The target is a DUF4286 family protein from Pseudomonadota: MSVAPHLLVVAVQVDPAVEKDWNDWYDKVHLPDIAGCPGFLSGARYQSVDEKGERHYLTVYELSNPDALKTSEFAKLRGWGPFVGKVTYTSRCYSRLTGEKAGS

The starting binder is a nanobody, numbered sequentially along its chain: QVQLVESGGGLVQAGGSLRLSCAASGYTGSFYSEGWFRQAPGKEREGVAAMYTGYGFTLYADSVKGRFTISRDKGKNTVYLQMDSLKPEDTATYYCAAISRRKIPQGDYHWGQGTQVTVSS

Co-folded model of the target and the binder:
Amino acid sequence: MSVAPHLLVVAVQVDPAVEKDWNDWYDKVHLPDIAGCPGFLSGARYQSVDEKGERHYLTVYELSNPDALKTSEFAKLRGWGPFVGKVTYTSRCYSRLTGEKAGS
Amino acid sequence: QVQLVESGGGLVQAGGSLRLSCAASGYTGSFYSEGWFRQAPGKEREGVAAMYTGYGFTLYADSVKGRFTISRDKGKNTVYLQMDSLKPEDTATYYCAAISRRKIPQGDYHWGQGTQVTVSS
């Protein structure tokens, strides 16, 4: 209904050799785990291909409050599991400045 | 205290099959992840197979895909590795490993003692 007050945004590139297994793990294990943490409202994954033909992945988690990132539940589940060392990533929390719903 | 005990290792000719078992005790809940690793002499330990049973996800090393199958028996708290079409390159010590739900940090596994698999040509 409403636009989320905070986001956790994770941008990732992954070693092509494990990309298929990494995507399957992320979709079946990691995304549900993280999105189920207290203070997490939703999670969605996106992809893009840049001008050099390299694939970029983005995960956007909607948060009810920034303290969602400080829970023991999130601390236990964060990270790349069996794919540690196979990803290059950044992670940043954003707070909403303004919000509009499209098509209203 | 979680204890993992492997069995089913041995000597087998190339092309043969073995089934490894890993019995877990000292833990009453479900594991987050269960798997098999192996280490051959002079090589680093490598992951062979893993299962995240509650998520319907399994993962295999490329070298064993189509030949090895990980499974579990809910009633016996036992994880299996069915190894078919064995090759001399599969010769290694095989370790069972598990992560409990109360410990979901990367690299914090409970380990078995290992069982030897030797595949002769």
């Amino acid at each position: 209904m409403s636009v989320a007050p905070h986001l956790l945004v994770v941008a990732v590139q992954v070693d092509p050799a494990v990309e298929k297994d990494w995507n399957d793990w992320y979709d079946k294990v990691h995304l549900p785990d993280i999105a189920g943490c207290p203070g997490f409202l939703s999670g969605a994954r996106y992809q893009s291909v840049d001008e050099k033909g390299e694939r970029h992945y983005l995960t956007v988690y909607e948060l009810s409050n920034p303290d969602a990132l400080k829970t023991s539940e999130f601390a236990k589940l964060r990270g790349w599991g069996p794919f540690v060392g196979k990803v290059t990533y950044t992670s940043r929390c954003y707070s909403r400045l303004t919000g509009e719903k499209a098509g209203s | 205290q979680v204890q993992l005990v492997e069995s089913g290792g041995g000597l087998v000719q190339a092309g043969g099959s073995l089934r490894l078992s890993c019995a877990a005790s000292g833990y009453t809940g479900s594991f987050y992840s269960e798997g098999w690793f192996r280490q051959a002499p002079g090589k680093e330990r490598e992951g062979v197979a893993a299962m995240y049973t509650g998520y319907g996800f399994t993962l295999y090393a490329d070298s064993v895909k189509g030949r090895f199958t990980i499974s579990r028996d809910k009633g016996k708290n036992t994880v299996y590795l069915q190894m078919d079409s064995l090759k001399p390159e599969d010769t290694a010590t095989y370790y069972c490993a598990a992560i409990s739900r109360r410990k979901i940090p990367q690299g914090d596994y409970h380990w078995g003692q290992g069982t030897q698999v030797t595949v002769s040509s």

No experiments stand behind the structures and binding outcomes described here; all are predictions.

## Tyr32Phe

How does the binder swap Tyr32Phe compare with the starting design?

It is predicted to do far worse. Tyr32, in the binder's CDR1 loop, hydrogen-bonds to target Asp33, whereas the phenylalanine version finds no reliable placement. The ring survives and only the hydroxyl goes, which suggests that this bond helps anchor the binder.

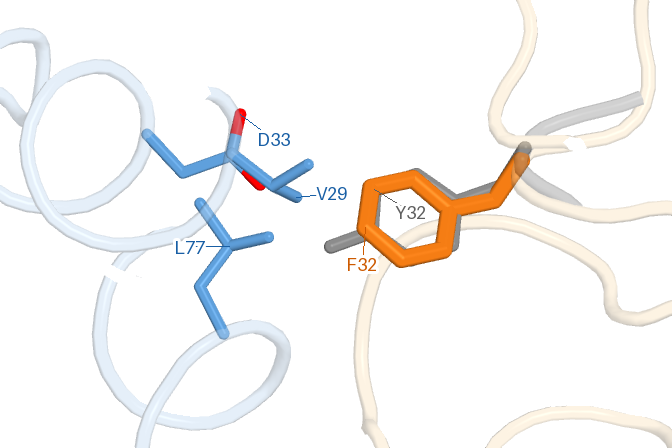
Tyr32Phe is overlaid on the earlier pose, with the old side chain gray, the new one orange, and target Val29, Asp33 and Leu77 blue. Here and below, any dashes link polar atoms that lie close in one sampled model; the text counts only contacts that most of the models share.

## Thr53Ile, Ser100Asn and Arg101Tyr

Do Thr53Ile, Ser100Asn and Arg101Tyr loosen the binder's hold?

No, the predicted hold becomes firmer, making this the best design so far. None of the old residues touches the target consistently, nor do Ile53 and Asn100, but Tyr101 in CDR3 now rests against target Lys76. An aromatic ring plausibly suits that lysine better than another positive charge, although the gain cannot be assigned to any one swap.

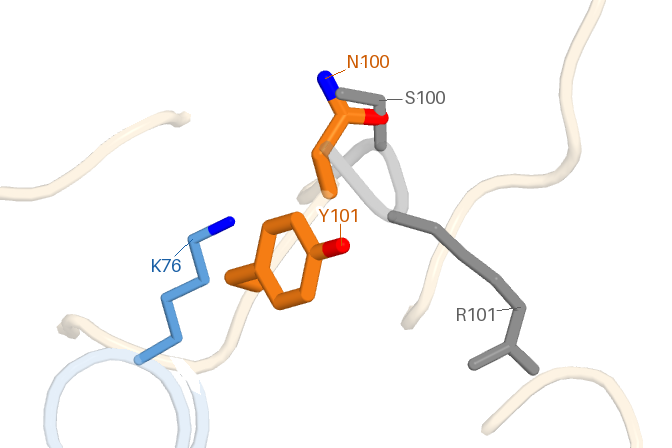
Arg101Tyr and Ser100Asn appear with target Lys76, the old binder overlaid on the new pose.

## Arg102Asn

Does Arg102Asn make this a weaker binder?

It is predicted to be about equivalent, and the swap is not kept. Arg102 in CDR3 has no lasting contact. Asn102 forms a backbone-to-backbone hydrogen bond with target Lys76, and both touches target Leu77 and bonds to its backbone. These bonds may only repay the cost of taking polar groups out of water.

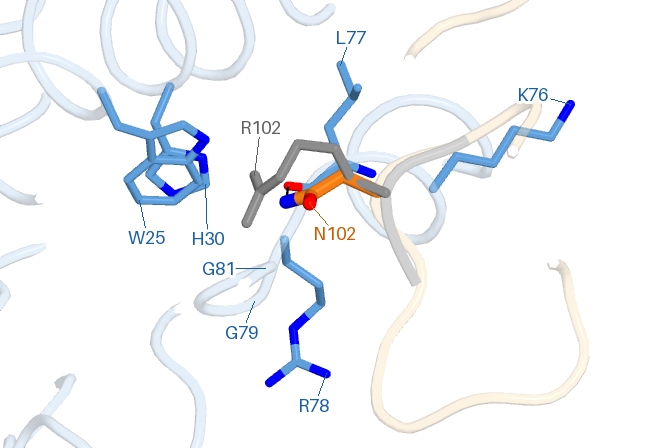
Arg102Asn is shown among target residues including Lys76, Leu77 and Arg78.

## Tyr32Asp, Tyr55Asp and Leu59Lys

How does a candidate with Tyr32Asp, Tyr55Asp and Leu59Lys fare?

It is expected to fall far below the best design so far. Beforehand, both tyrosines hydrogen-bond to target Asp33, and Leu59 lies against target Asp21, Pro82 and Phe83. Afterwards, no convincing complex emerges. The new aspartates would probably repel Asp33, though their effect cannot be separated from the loss of the leucine.

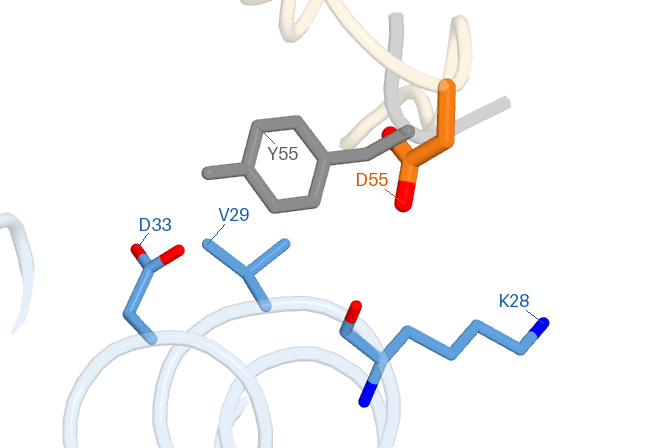
Tyr55Asp is overlaid on the earlier pose beside target Lys28, Val29 and Asp33.

## Tyr55Ala

Does Tyr55Ala reduce how well the binder holds on?

Yes, the modelled hold is greatly reduced. Tyr55 in CDR2 presses against target Val29 and Asp33 and hydrogen-bonds to the latter, while alanine merely grazes target Lys28 and Val29. A methyl group offers neither the ring's broad surface nor its hydroxyl, which likely explains the loss.

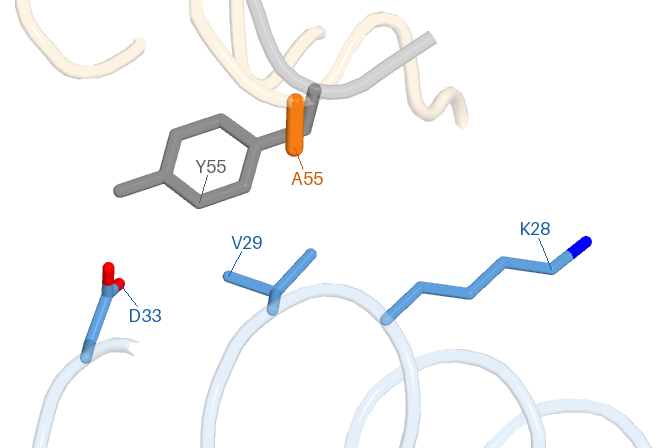
Tyr55Ala is shown with target Lys28, Val29 and Asp33.

## Tyr55Ala, Arg102Asn and Pro105Gly

Is the binder weaker when Tyr55Ala comes with Arg102Asn and Pro105Gly?

Yes, it is predicted to be much weaker. Neither Arg102 nor Pro105 has a stable target contact to lose, but Tyr55 does, and the candidate cannot be placed with confidence. Tyr55Ala is very damaging alone, and the accompanying CDR3 swaps evidently fail to compensate.

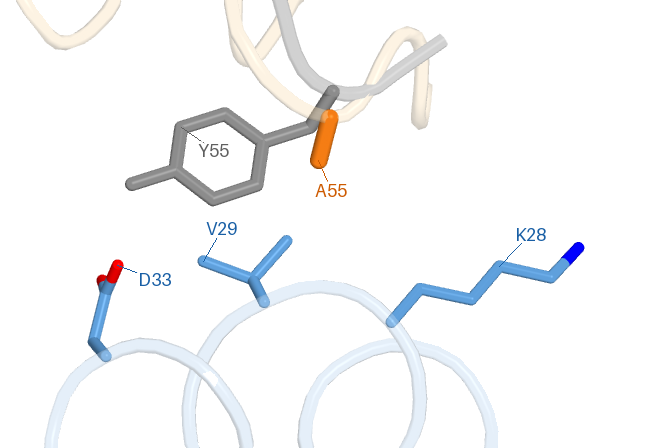
Tyr55Ala is superimposed on the earlier pose near target Lys28, Val29 and Asp33.

## Phe57Tyr, Tyr101Lys and Arg102Glu

What effect do Phe57Tyr, Tyr101Lys and Arg102Glu have together?

Computed binding drops far below that of the best design so far. Phe57 in CDR2 covers target Asp24, Trp25, Lys28 and Val29, and Tyr101 meets target Lys76. An added hydroxyl might crowd the first patch, and Lys101 might repel Lys76, but the candidate has no trustworthy pose in which to check either idea.

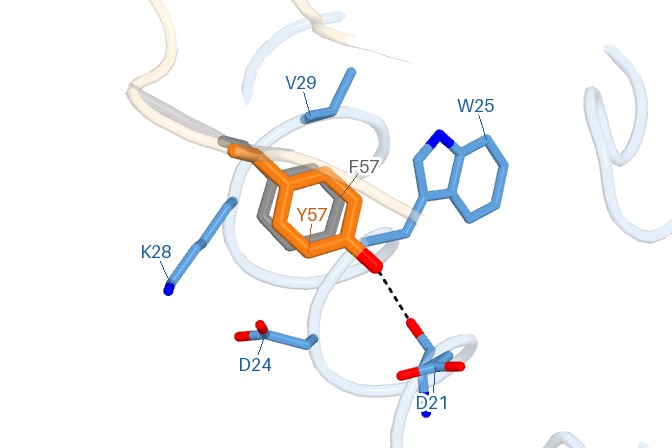
Phe57Tyr is shown with target Asp21, Asp24, Trp25, Lys28 and Val29.

## Tyr32Ser, Tyr101Phe and Ile104Val

Do Tyr32Ser, Tyr101Phe and Ile104Val lessen the binder's grip?

Yes, the predicted grip is far poorer, and the binding position becomes uncertain. In the best design so far, Tyr32 bonds to target Asp33 and leans on Leu77, Tyr101 touches target Lys76, and Ile104 has no regular partner. Serine keeps a hydroxyl but is probably too short to deliver it to the same spot, although the other swaps may contribute.

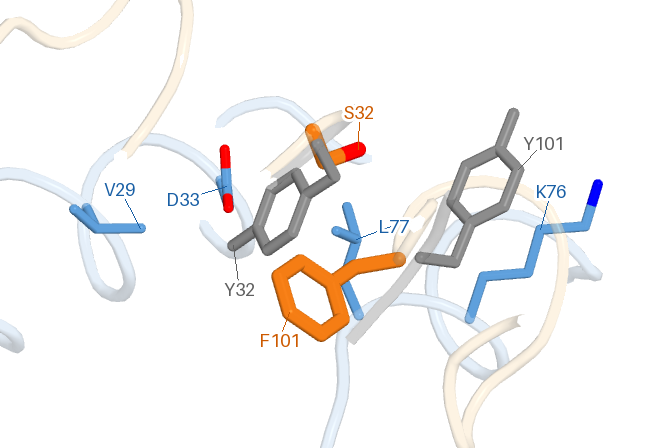
Tyr101Phe and Tyr32Ser are overlaid on the earlier pose with target Val29, Asp33, Lys76 and Leu77.

## Lys103Asp

Does Lys103Asp weaken binding?

No, predicted binding is about the same, and the swap is not carried forward. Neither lysine nor aspartate at this CDR3 position stays in contact with the target, which may be why even a charge reversal is tolerated.

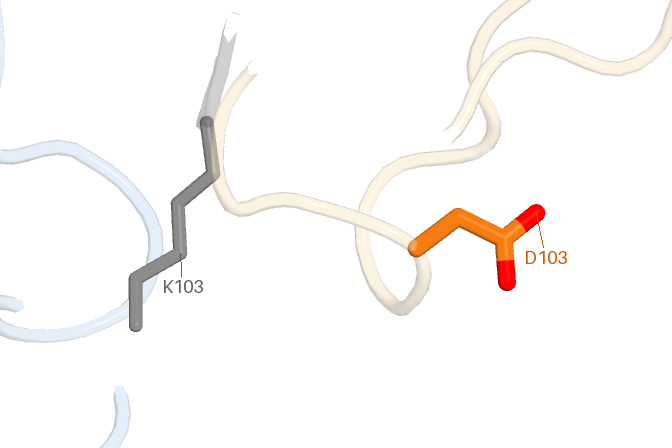
Lys103Asp is shown with the old binder overlaid on the new pose and no target residue close enough to draw.

## Tyr52Val, Phe57Leu and Arg102Lys

How do Tyr52Val, Phe57Leu and Arg102Lys measure up against the best design so far?

They are predicted to underperform it by a wide margin. Binder Tyr52 and Phe57 both lie on target Trp25 and Val29, while Arg102 has no steady partner. After the swaps, no dependable pose is found. Valine and leucine remain hydrophobic but may be too small to cover this helical surface, though neither is tested alone.

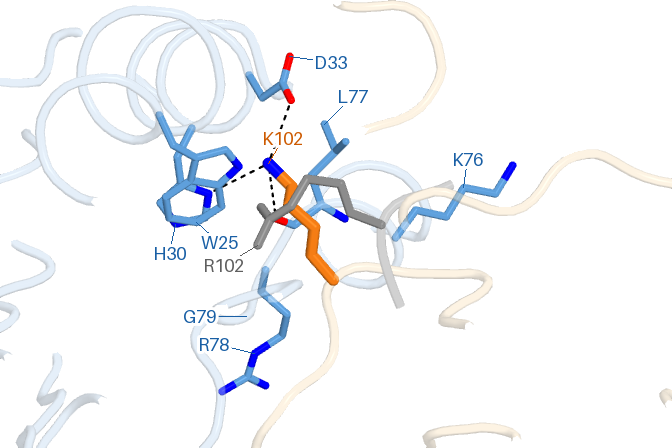
Arg102Lys appears among target residues including Lys76, Leu77 and Arg78.

## Phe57Ile, Lys103Gln and Ile104Tyr

Is the hold reduced by Phe57Ile, Lys103Gln and Ile104Tyr?

Yes, the computed hold falls sharply, leaving the binder's placement unclear. Of the replaced residues, only Phe57 consistently touches the target. Exchanging its flat ring for a branched chain over target Trp25 and Val29 is the likeliest cause, but a bulky Tyr104 could also interfere.

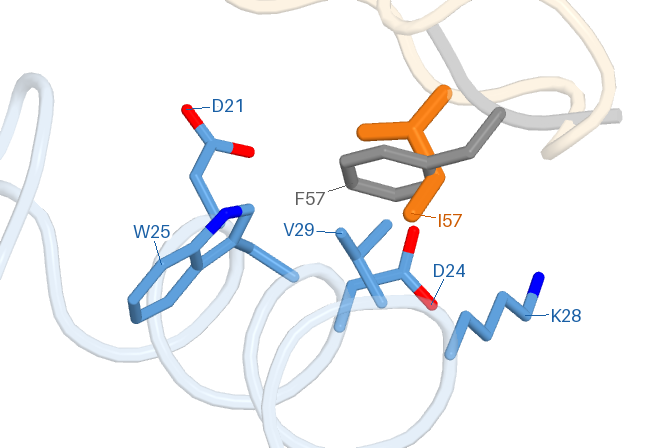
Phe57Ile is shown beside target Asp21, Asp24, Trp25, Lys28 and Val29.

## Tyr55Phe

Does Tyr55Phe give a weaker binder?

Yes, a far weaker one is predicted, with no reliable bound arrangement. Phenylalanine could in principle still cover target Val29, but it cannot donate the tyrosine's hydrogen bond to target Asp33. As at binder position 32, the ring alone appears insufficient.

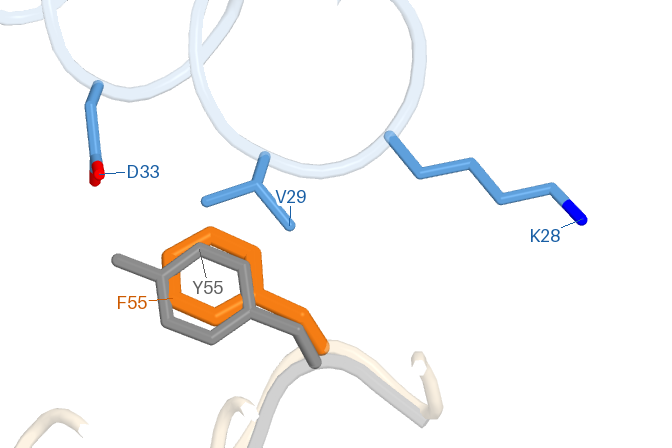
Tyr55Phe appears with target Lys28, Val29 and Asp33.

## Tyr52Leu, Lys103Trp and Ile104Asn

How does the binder respond to Tyr52Leu, Lys103Trp and Ile104Asn?

It is expected to do much worse than the best design so far. Leu52 keeps the tyrosine's contact with target Val29 but trades Trp25 for Pro82. At previously unengaged positions, Trp103 lies on target Arg78 and Gly79, and Asn104 brushes target Val84.

The binder also shifts: its Tyr32 bonds to target Trp25 instead of Asp33, and its Tyr55 no longer packs against Asp33. The added contacts apparently do not make up for those disturbed.

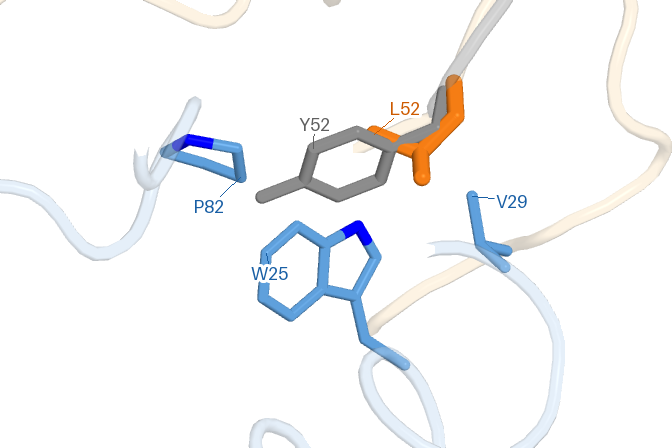
Tyr52Leu is shown with target Trp25, Val29 and Pro82, the old binder overlaid on the new pose.

## Tyr55Leu

Does Tyr55Leu loosen the hold on the target?

Yes, the modelled hold is much looser, and no credible pose remains. Leucine is hydrophobic enough for target Val29, but its side chain cannot hydrogen-bond to target Asp33. Together with the alanine and phenylalanine results, this suggests that hydrophobic contact alone cannot replace Tyr55.

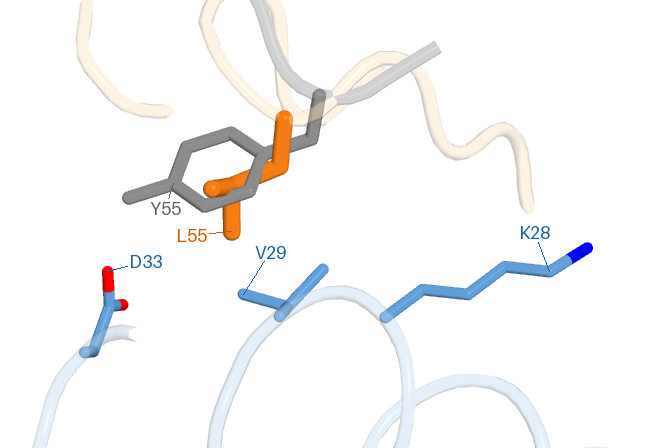
Tyr55Leu is overlaid on the earlier pose with target Lys28, Val29 and Asp33.

## Gly54Lys

Does Gly54Lys make the binder weaker?

It is in fact predicted to be stronger, and this becomes the best design so far. Neither glycine nor lysine at this CDR2 position touches the target steadily, but neighbouring Tyr55 gains contact with target Pro32. The swap may restrict the loop's flexibility or add a distant attraction to acidic target residues; the contacts do not settle the cause.

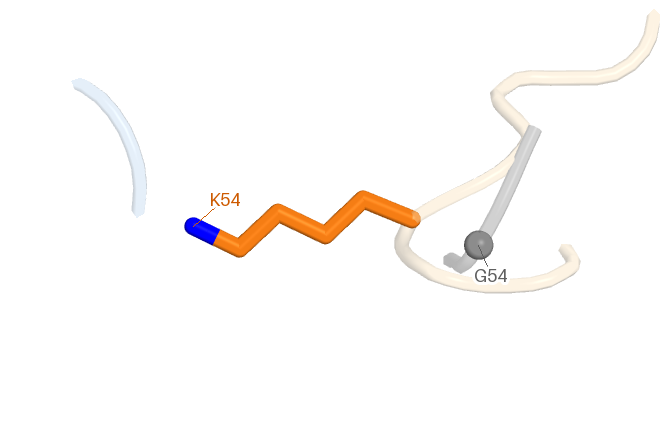
Gly54Lys is shown with no target residue near enough to draw.

## Tyr32Arg, Phe57Leu and Ile104Leu

Where do Tyr32Arg, Phe57Leu and Ile104Leu leave the binder?

Its predicted binding is far below that of the best design so far, and its pose is unresolved. Before the swaps, Tyr32 engages target Asp33 and Leu77, Phe57 covers the patch around target Trp25, and Ile104 touches target Lys76. Arginine can pair with aspartate, but that possibility does not rescue a candidate missing both aromatic rings.

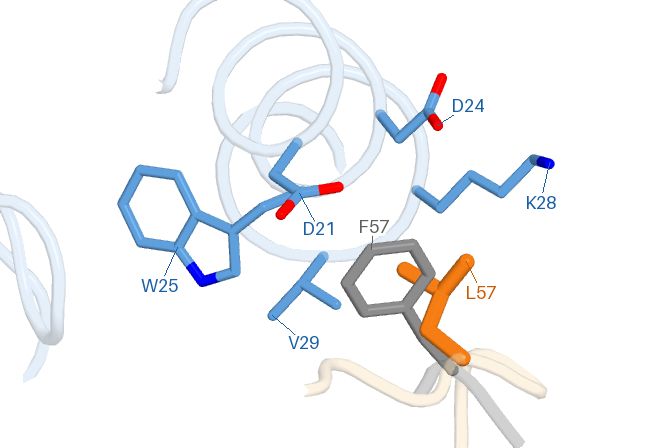
Phe57Leu is overlaid on the earlier pose near target Asp24, Trp25, Lys28 and Val29.

## Arg102Asn, Lys103Asp and Asp108Leu

Do Arg102Asn, Lys103Asp and Asp108Leu reduce the binder's hold?

No, the predicted hold is firmer, and all three swaps are kept. Of the old residues, only Arg102 even skims the target, at Lys76, and none of the new ones makes a lasting contact.

Instead, the pose shifts. Binder Lys54 gains a salt bridge to target Asp33, while Tyr32 gives up its bond to Asp33 and its contact with target Leu77 to bond with target Trp25 and rest on Val29. Binder Phe57 loses contact with Trp25. Arg102Asn and Lys103Asp each change little on an earlier design, but Asp108Leu is never tested alone, so the credit stays with the combination.

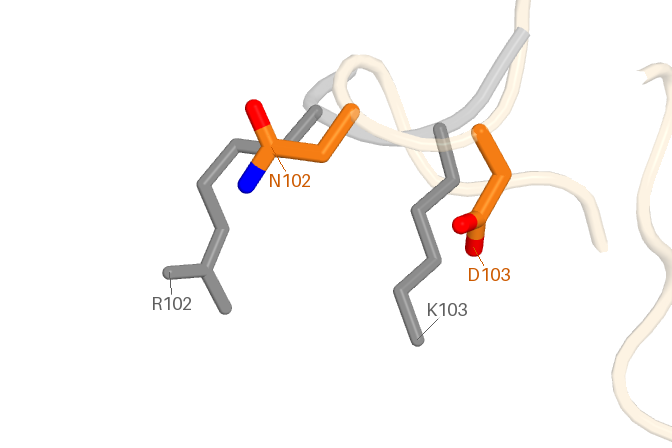
Arg102Asn and Lys103Asp are shown with the old binder overlaid on the new pose and no target residue within drawing range.

## What this target wants

The overall best design carries Thr53Ile, Gly54Lys, Ser100Asn, Arg101Tyr, Arg102Asn, Lys103Asp and Asp108Leu. It is predicted to bind far better than the starting design, with a confidently modelled interface.

Its sequence is: QVQLVESGGGLVQAGGSLRLSCAASGYTGSFYSEGWFRQAPGKEREGVAAMYIKYGFTLYADSVKGRFTISRDKGKNTVYLQMDSLKPEDTATYYCAAINYNDIPQGLYHWGQGTQVTVSS

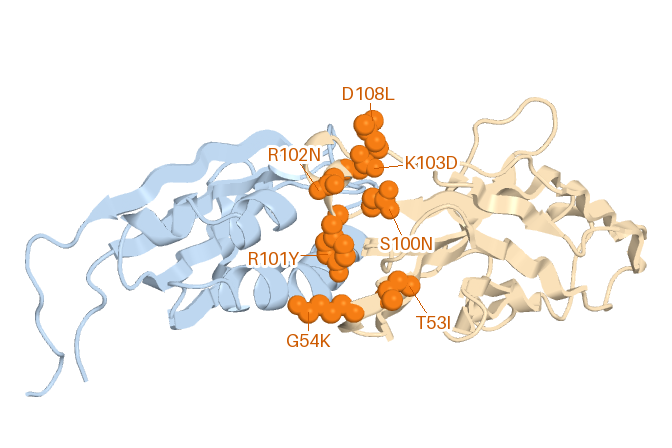
The whole final complex shows the target in pale blue, the binder in pale orange, and side chains that differ from the start as orange spheres.

The predictions favor a cluster of aromatic binder residues around target Val29. Tyrosine is preferred at positions 32 and 55, where losing just the hydroxyl is very costly. In the final model, Tyr32 bonds to target Trp25, and Tyr55 to the side chain and backbone of target Asp33. Binder Tyr52 and Phe57 complete the cluster, though the case for their rings rests on combined swaps.

Around this core, the predictions favor lysine at binder position 54, which ends up paired with target Asp33. CDR3 adds hydrophobic support, with Ile99 on target Pro82 and both Tyr101 and Ile104 on target Leu77, while binder positions 102 and 103 tolerate polar replacements.

They argue against shrinking the aromatic residues, removing the hydroxyl of Tyr32 or Tyr55, and probably placing acidic side chains opposite target Asp33. Extra CDR3 contacts do not by themselves guarantee better predicted binding.